Side-chain changes in a nanobody against a DUF3768 protein

The target is a DUF3768 domain-containing protein from Alphaproteobacteria.

Target sequence: MSPRLTIAELNDNFRKAFAPGTVVATRGVMALPEKVRERIVRKVRSFDDFTPDNDPHGEHDFGMIRDPDAGNIFWKIDYYDLDCEMGSPDPSDAAVTRRVLTIMLASEY

Starting nanobody, numbered sequentially along the chain: QGQLVESGGGLVQPGGSLRLSCADAGDISRSFAVAWYRQAPGKERELVARIFRGGFKDYADFVKGRFTISRDNAKSTLYLQMNSLKPEDTAMYYCARKPLGPFGELYTYWGQGTRVTVSA

A model of the two together, with the target as the first chain:
Amino acid sequence: MSPRLTIAELNDNFRKAFAPGTVVATRGVMALPEKVRERIVRKVRSFDDFTPDNDPHGEHDFGMIRDPDAGNIFWKIDYYDLDCEMGSPDPSDAAVTRRVLTIMLASEY
Amino acid sequence: QGQLVESGGGLVQPGGSLRLSCADAGDISRSFAVAWYRQAPGKERELVARIFRGGFKDYADFVKGRFTISRDNAKSTLYLQMNSLKPEDTAMYYCARKPLGPFGELYTYWGQGTRVTVSA
Repeated sequence: MSPRLTIAELNDNFRKAFAPGTVVATRGVMALPEKVRERIVRKVRSFDDFTPDNDPHGEHDFGMIRDPDAGNIFWKIDYYDLDCEMGSPDPSDAAVTRRVLTIMLASEY
Repeated sequence: QGQLVESGGGLVQPGGSLRLSCADAGDISRSFAVAWYRQAPGKERELVARIFRGGFKDYADFVKGRFTISRDNAKSTLYLQMNSLKPEDTAMYYCARKPLGPFGELYTYWGQGTRVTVSA
């Protein structure tokens, strides 16, 4: 039996591949020029700047990136149950978890 | 979920300083954002300062470097250091938190407020 992946490994795999799970972007992100949006997506996929301050539980579920055109961007991964009605009963178990990655402008929040 | 409890308000003269504290019995380290808002008599509640998860800080334009927001994750406490206070800063100051997680950005938890009065 192979070891189960950690929450951080599951999140890293999802963020890098945009699968399995759902990736959404907020209205502000979708309003950006396509080239700017593509650059932001690349920065999200390659993000590795996890620190004790931004990642205190070691889950790799949140980050901030900077873009010269779009300013400050947040991405986050949320863990839902399979029906997306409430939180996952066990985020370490991919079989009962739907992951959603949201990319958003800091200015929208 | 614990209730946010503000403290540190009071009466000060113009140019004075106060440090507000917000105790949060909940898990502030898993918050999307924590913030201070204020409401002066007859006015709408307005953002003063905010920290997003990861430490990015956002200040209202009227702050102009006079206030500093900070947090202590180990104590689950949010602070607002207010310097160079003006009569216009007189208001009830509220601590606010948006939780991280499913649907968390749809909710804001509020404290009951602490009064700050700046007068000669």

All structures and outcomes here are computed predictions rather than measurements, and real binding may differ.

Is the nanobody variant with R50Y and G54A a gain, a loss or neutral for binding?

Result: A predicted loss, so the starting design remains the template. In its CDR2, R50 hydrogen-bonds to the backbone of target Y109, while G54 only grazes target D53, N54 and F62. The variant cannot be placed reliably on the target, and neither change can be blamed alone.

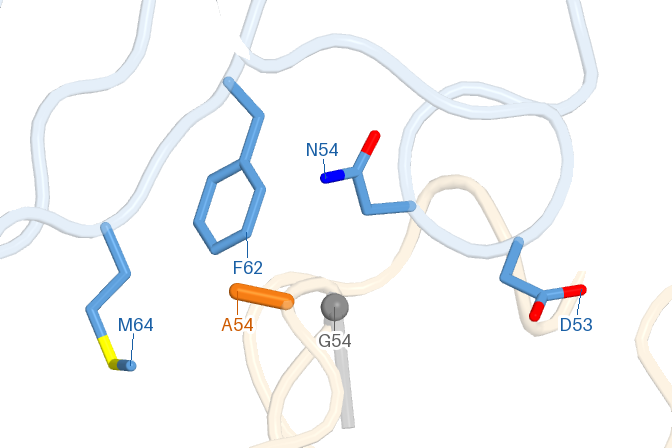
G54A beside target D53, N54, F62 and M64, with the old residue gray, the new one orange and the target's residues blue. The close-ups each come from a single predicted structure, whose polar contacts are dashed; the text follows the consensus of the predictions, so the two can differ.

Should G54N be avoided?

Result: No, it greatly boosts predicted binding, and this variant becomes the template. Where glycine hardly reached the target, asparagine rests against the target's own N54 and its F62. It probably fills unused space between a polar loop and an aromatic strand residue.

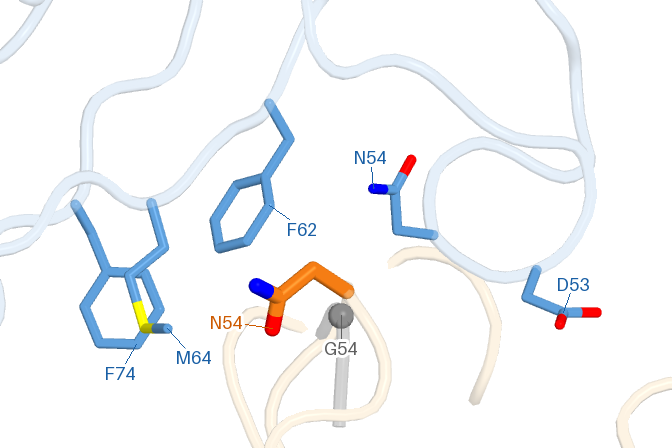
G54N with target D53, N54, F62, M64 and F74.

Would you expect R50W with R53K to destabilise the complex?

Result: Yes, the complex is predicted to be much less stable. In the template, R50 bonds to the backbone of target Y109, and R53 forms a salt bridge with target D61 while lying against F62. Lysine keeps the charge at 53, yet the pair yields no dependable binding geometry.

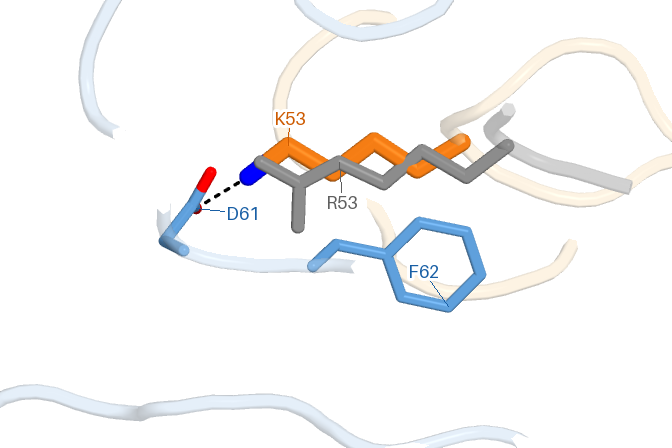
R53K with target D61 and F62.

How would you label R53Q with P102L: gain, loss or neutral?

Result: A predicted gain, and both changes enter the template. Binder Q53 trades the salt bridge for hydrogen bonds to target D61 and K76, still touching F62. In CDR3, L102 keeps proline's contact with target Y80, adds V100, and makes its backbone hydrogen bond to Y80 instead of T102. An amide can bridge opposite charges and leucine suits a nonpolar patch, so either may contribute.

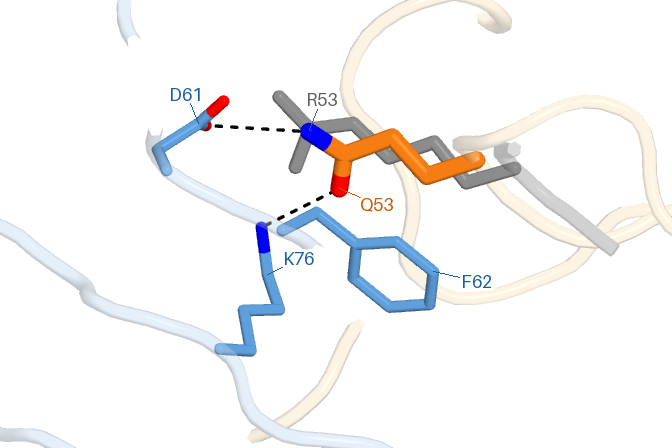
R53Q with target D61, F62 and K76.

Should R30E with F52I be avoided?

Result: Yes, predicted binding drops sharply. The template's R30, in CDR1, hydrogen-bonds to target H57 and pairs with E59, while its F52, in CDR2, lies against target F62 and F74. The variant has no reliable placement, but charge repulsion and lost aromatic packing are both plausible causes.

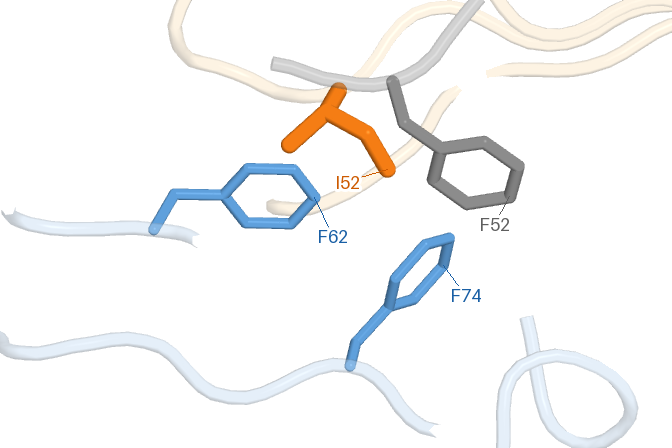
F52I with target F62 and F74.

Would R50Y with F56Y destabilise the complex?

Result: Yes, severely, according to the prediction. The template's F56, in CDR2, touches target M64, but the variant's contacts are too uncertain to describe. This is the third losing pair that replaces binder R50, which casts suspicion on that position without isolating it.

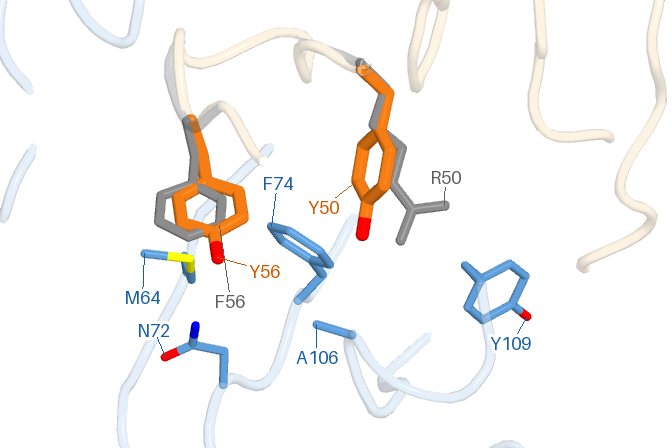
F56Y and R50Y overlaid on the template's pose, with target M64, N72, F74, A106 and Y109.

Is L100F with L102T a gain, a loss or neutral?

Result: A large predicted loss. In the template's CDR3, L100 nestles among target K76, T102, M104 and Y109, and L102 covers target Y80 and V100. No convincing complex emerges for the variant. Phenylalanine may crowd the first site, or threonine may cover the second poorly.

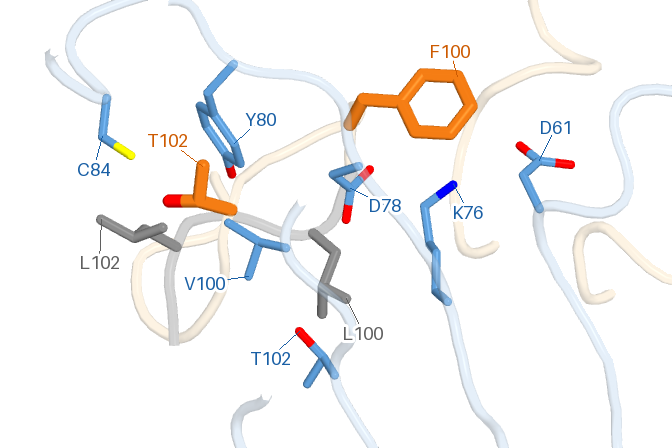
L100F and L102T overlaid on the template's pose, with target D61, K76, D78, Y80, C84, V100 and T102.

Is F56Y with P99E a pair to avoid?

Result: Yes, modelled binding falls steeply. Binder Y56 keeps target M64 and adds F74 and a hydrogen bond to N72, while CDR3 position 99 makes no lasting contact before or after. Binder L102 gains target C84, and binder F103 loses target V24. These contacts hardly explain the drop; perhaps proline helps shape the loop.

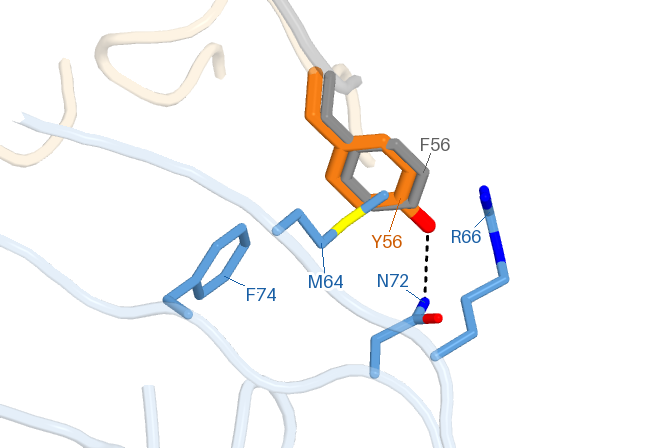
F56Y with target M64, R66, N72 and F74.

Would you expect S29Y with R30H to destabilise the complex?

Result: No, predicted stability stays about the same, and the template is kept. In CDR1, Y29 gives up serine's hydrogen bond to target H57 and lies against P56 and H57. Binder H30 loses arginine's H57 contacts and salt bridge, but hydrogen-bonds to target E59 and makes a backbone hydrogen bond with K76. Binder L102 swaps target V100 for C84, and binder F103 loses target V24. The exchanges appear to balance.

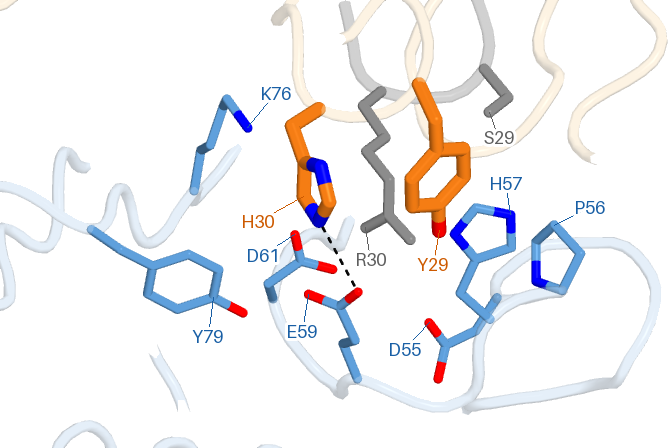
R30H and S29Y with target P56, H57, E59 and K76.

Does F32Y with L102G count as a gain, a loss or neutral?

Result: A large loss in predicted binding. The template's F32, in CDR1, sits among target F62, F74, K76, M104 and Y109, where an added hydroxyl may fit badly. Glycine at 102 removes the side chain that covers target Y80 and V100. Either could matter, and the variant gives no trustworthy structure to inspect.

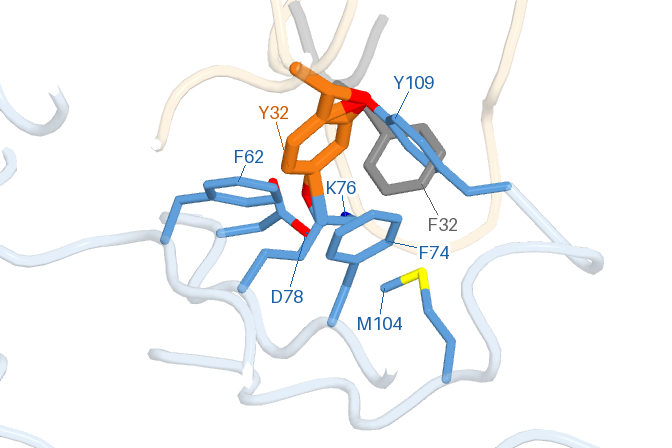
F32Y with target F62, F74, K76, M104 and Y109.

Should F56Y with G104P be avoided?

Result: Yes, binding is expected to weaken greatly. Binder Y56 keeps target M64 and gains a hydrogen bond to N72. In CDR3, however, P104 loses glycine's backbone hydrogen bond to target Y109, and binder F103 leaves target V24. Proline lacks an amide hydrogen and restricts the backbone, which may be the difficulty.

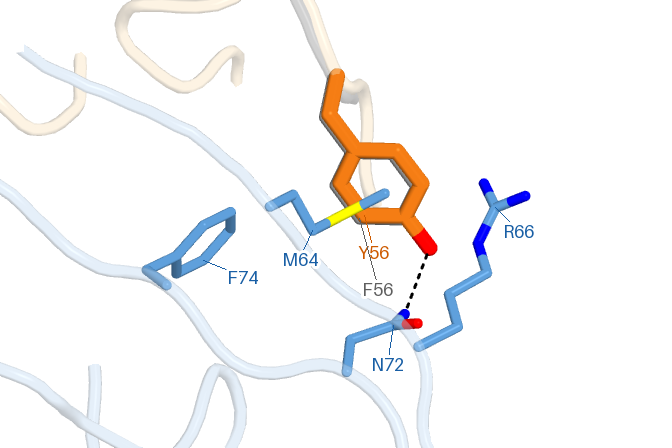
F56Y beside target M64, R66, N72 and F74.

Would Q53M with N54M make the complex less stable?

Result: Yes, far less stable in the prediction. The template's Q53 hydrogen-bonds to target D61 and K76, and its N54 touches target N54 and F62. The variant finds no clear docking position, possibly because methionines cannot replace amides along this partly charged edge.

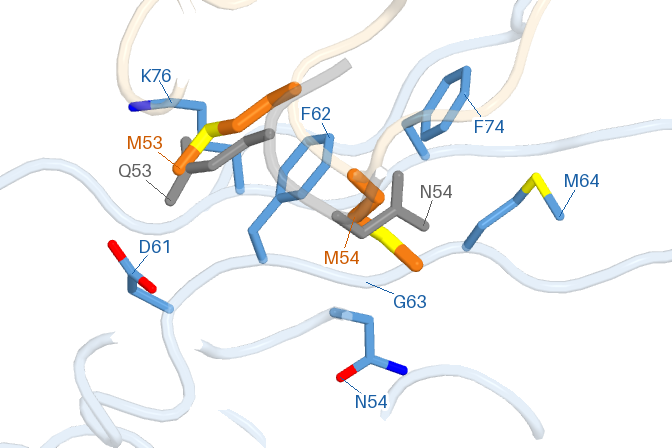
N54M and Q53M with target N54, D61, F62 and K76.

Which label fits F32N with L106I: gain, loss or neutral?

Result: A predicted loss. Binder N32 hydrogen-bonds to target K76 and retains Y109, but gives up F62, F74 and M104. In CDR3, I106 adds target T26 and E108 to leucine's Y109 contact. The nanobody shifts: its A33 and R50 gain packing, while its S29 and R30 lose their hydrogen bonds to target H57. The new contacts seem not to repay those lost.

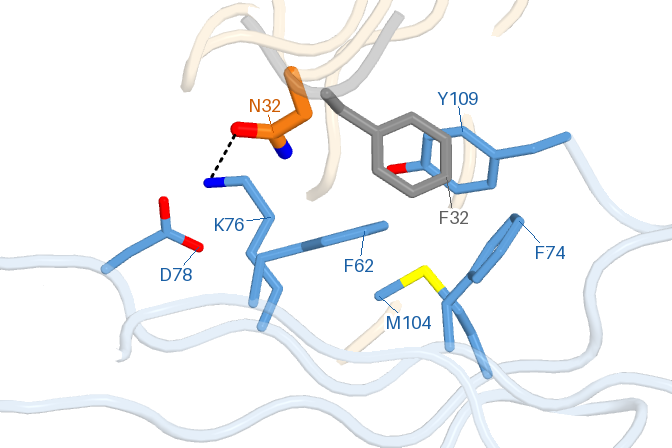
F32N with target F62, F74, K76, M104 and Y109.

Should V34L with L106P be avoided?

Result: No, predicted binding improves, and both changes join the template. Position 34, in CDR1, has no persistent target contact either way, and binder P106 touches target Y109 as leucine did. The contacts do not explain the gain, though better internal packing or a stiffer CDR3 might.

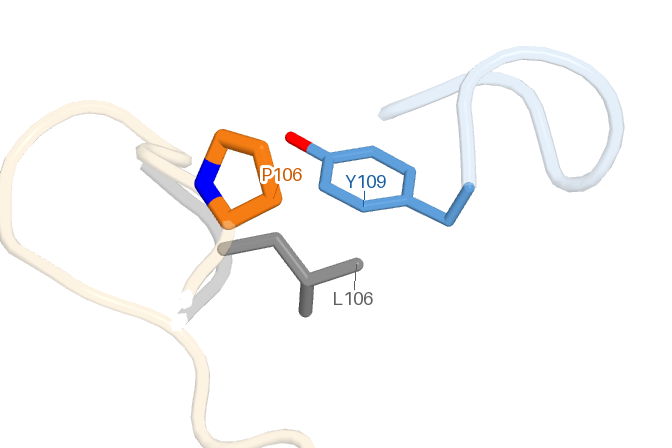
L106P with target Y109.

Would you expect R50H alone to destabilise the complex?

Result: Yes, a large destabilisation is predicted. Histidine keeps the hydrogen bond to the backbone of target Y109, although binder L102 loses its backbone bond to target Y80. The Y109 bond alone therefore seems insufficient, and arginine's reach or charge may matter, which also fits the pairs containing tyrosine or tryptophan here.

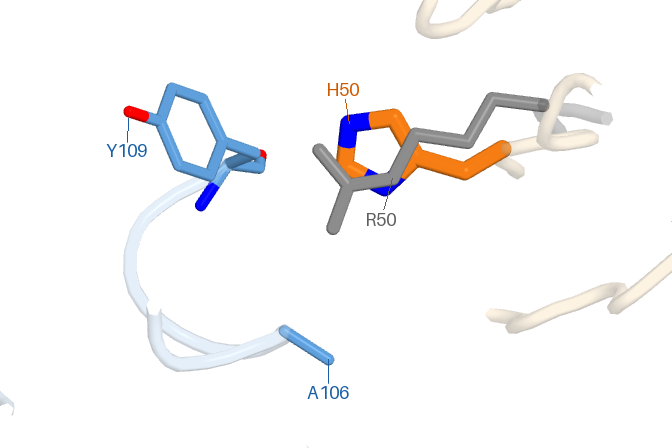
R50H with target A106 and Y109.

Is F56Y on its own a gain, a loss or neutral?

Result: About neutral for predicted binding, so the template keeps F56. Tyrosine retains target M64 and adds F74 and a hydrogen bond to N72, while binder Q53 loses its bond to target K76. This points to R50Y, P99E and G104P as the likelier causes of the earlier losses with F56Y, although the template has since changed.

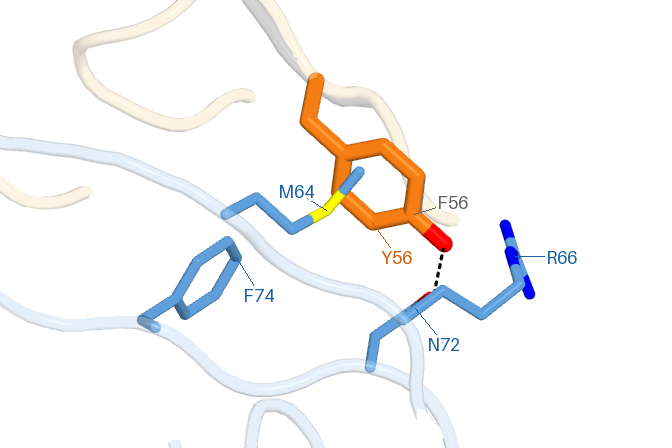
F56Y near target M64, R66, N72 and F74.

Is D27Q with L100Q best avoided?

Result: Yes, computed binding drops heavily. The template's D27, in CDR1, has no consistent target contact, whereas its L100 meets target K76, T102, M104 and Y109. The variant cannot be positioned with confidence. Losing leucine's nonpolar packing is the likelier cause, but neither change is tested alone.

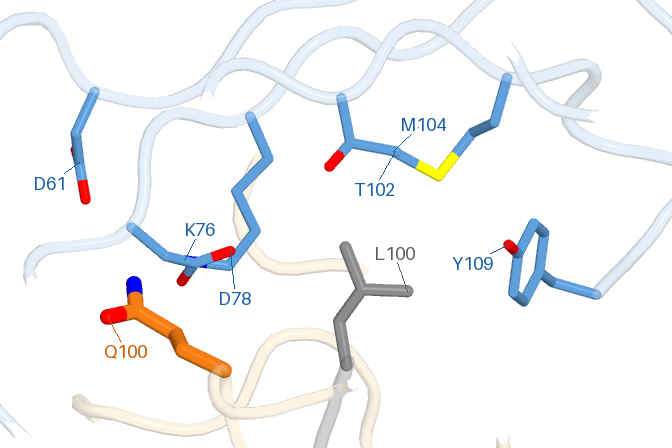
L100Q overlaid on the template's pose, with target K76, T102, M104 and Y109.

The best design overall carries V34L, R53Q, G54N, P102L and L106P. Its interface is confidently modelled, and it is predicted to bind far better than the start.

Final sequence: QGQLVESGGGLVQPGGSLRLSCADAGDISRSFALAWYRQAPGKERELVARIFQNGFKDYADFVKGRFTISRDNAKSTLYLQMNSLKPEDTAMYYCARKPLGLFGEPYTYWGQGTRVTVSA

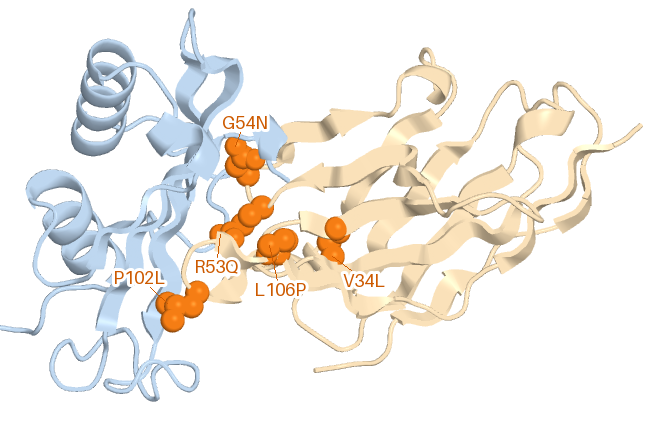
The whole final complex, with the target pale blue, the binder pale orange and side chains that differ from the start as orange spheres.

What, then, does this target want from a binder? The predictions favor nonpolar cover for its strands, centred on binder F32 against target F62, F74, K76 and M104, and binder L100 against target K76, T102 and M104. Around them, binder F52 meets target F74, F56 meets M64, L102 meets Y80, C84 and V100, and F103 meets V24. Target Y109 gathers contacts from all three binder loops, through F32, R50, L100, G104 and P106.

At the polar edge, the predictions favor binder amides at 53 and 54, and a hydrogen-bond donor at 30 facing target E59. Single changes give the clearest support to asparagine at 54 and arginine at 50, while F56Y and the S29Y and R30H pair are tolerated.

Above all, the predictions argue against replacing binder R50. Less certainly, because the changes come in pairs, they disfavor an acid at 30, replacing F32, F52 or L100, methionines at 53 and 54, threonine or glycine at 102, and disturbing the CDR3 backbone at P99 or G104.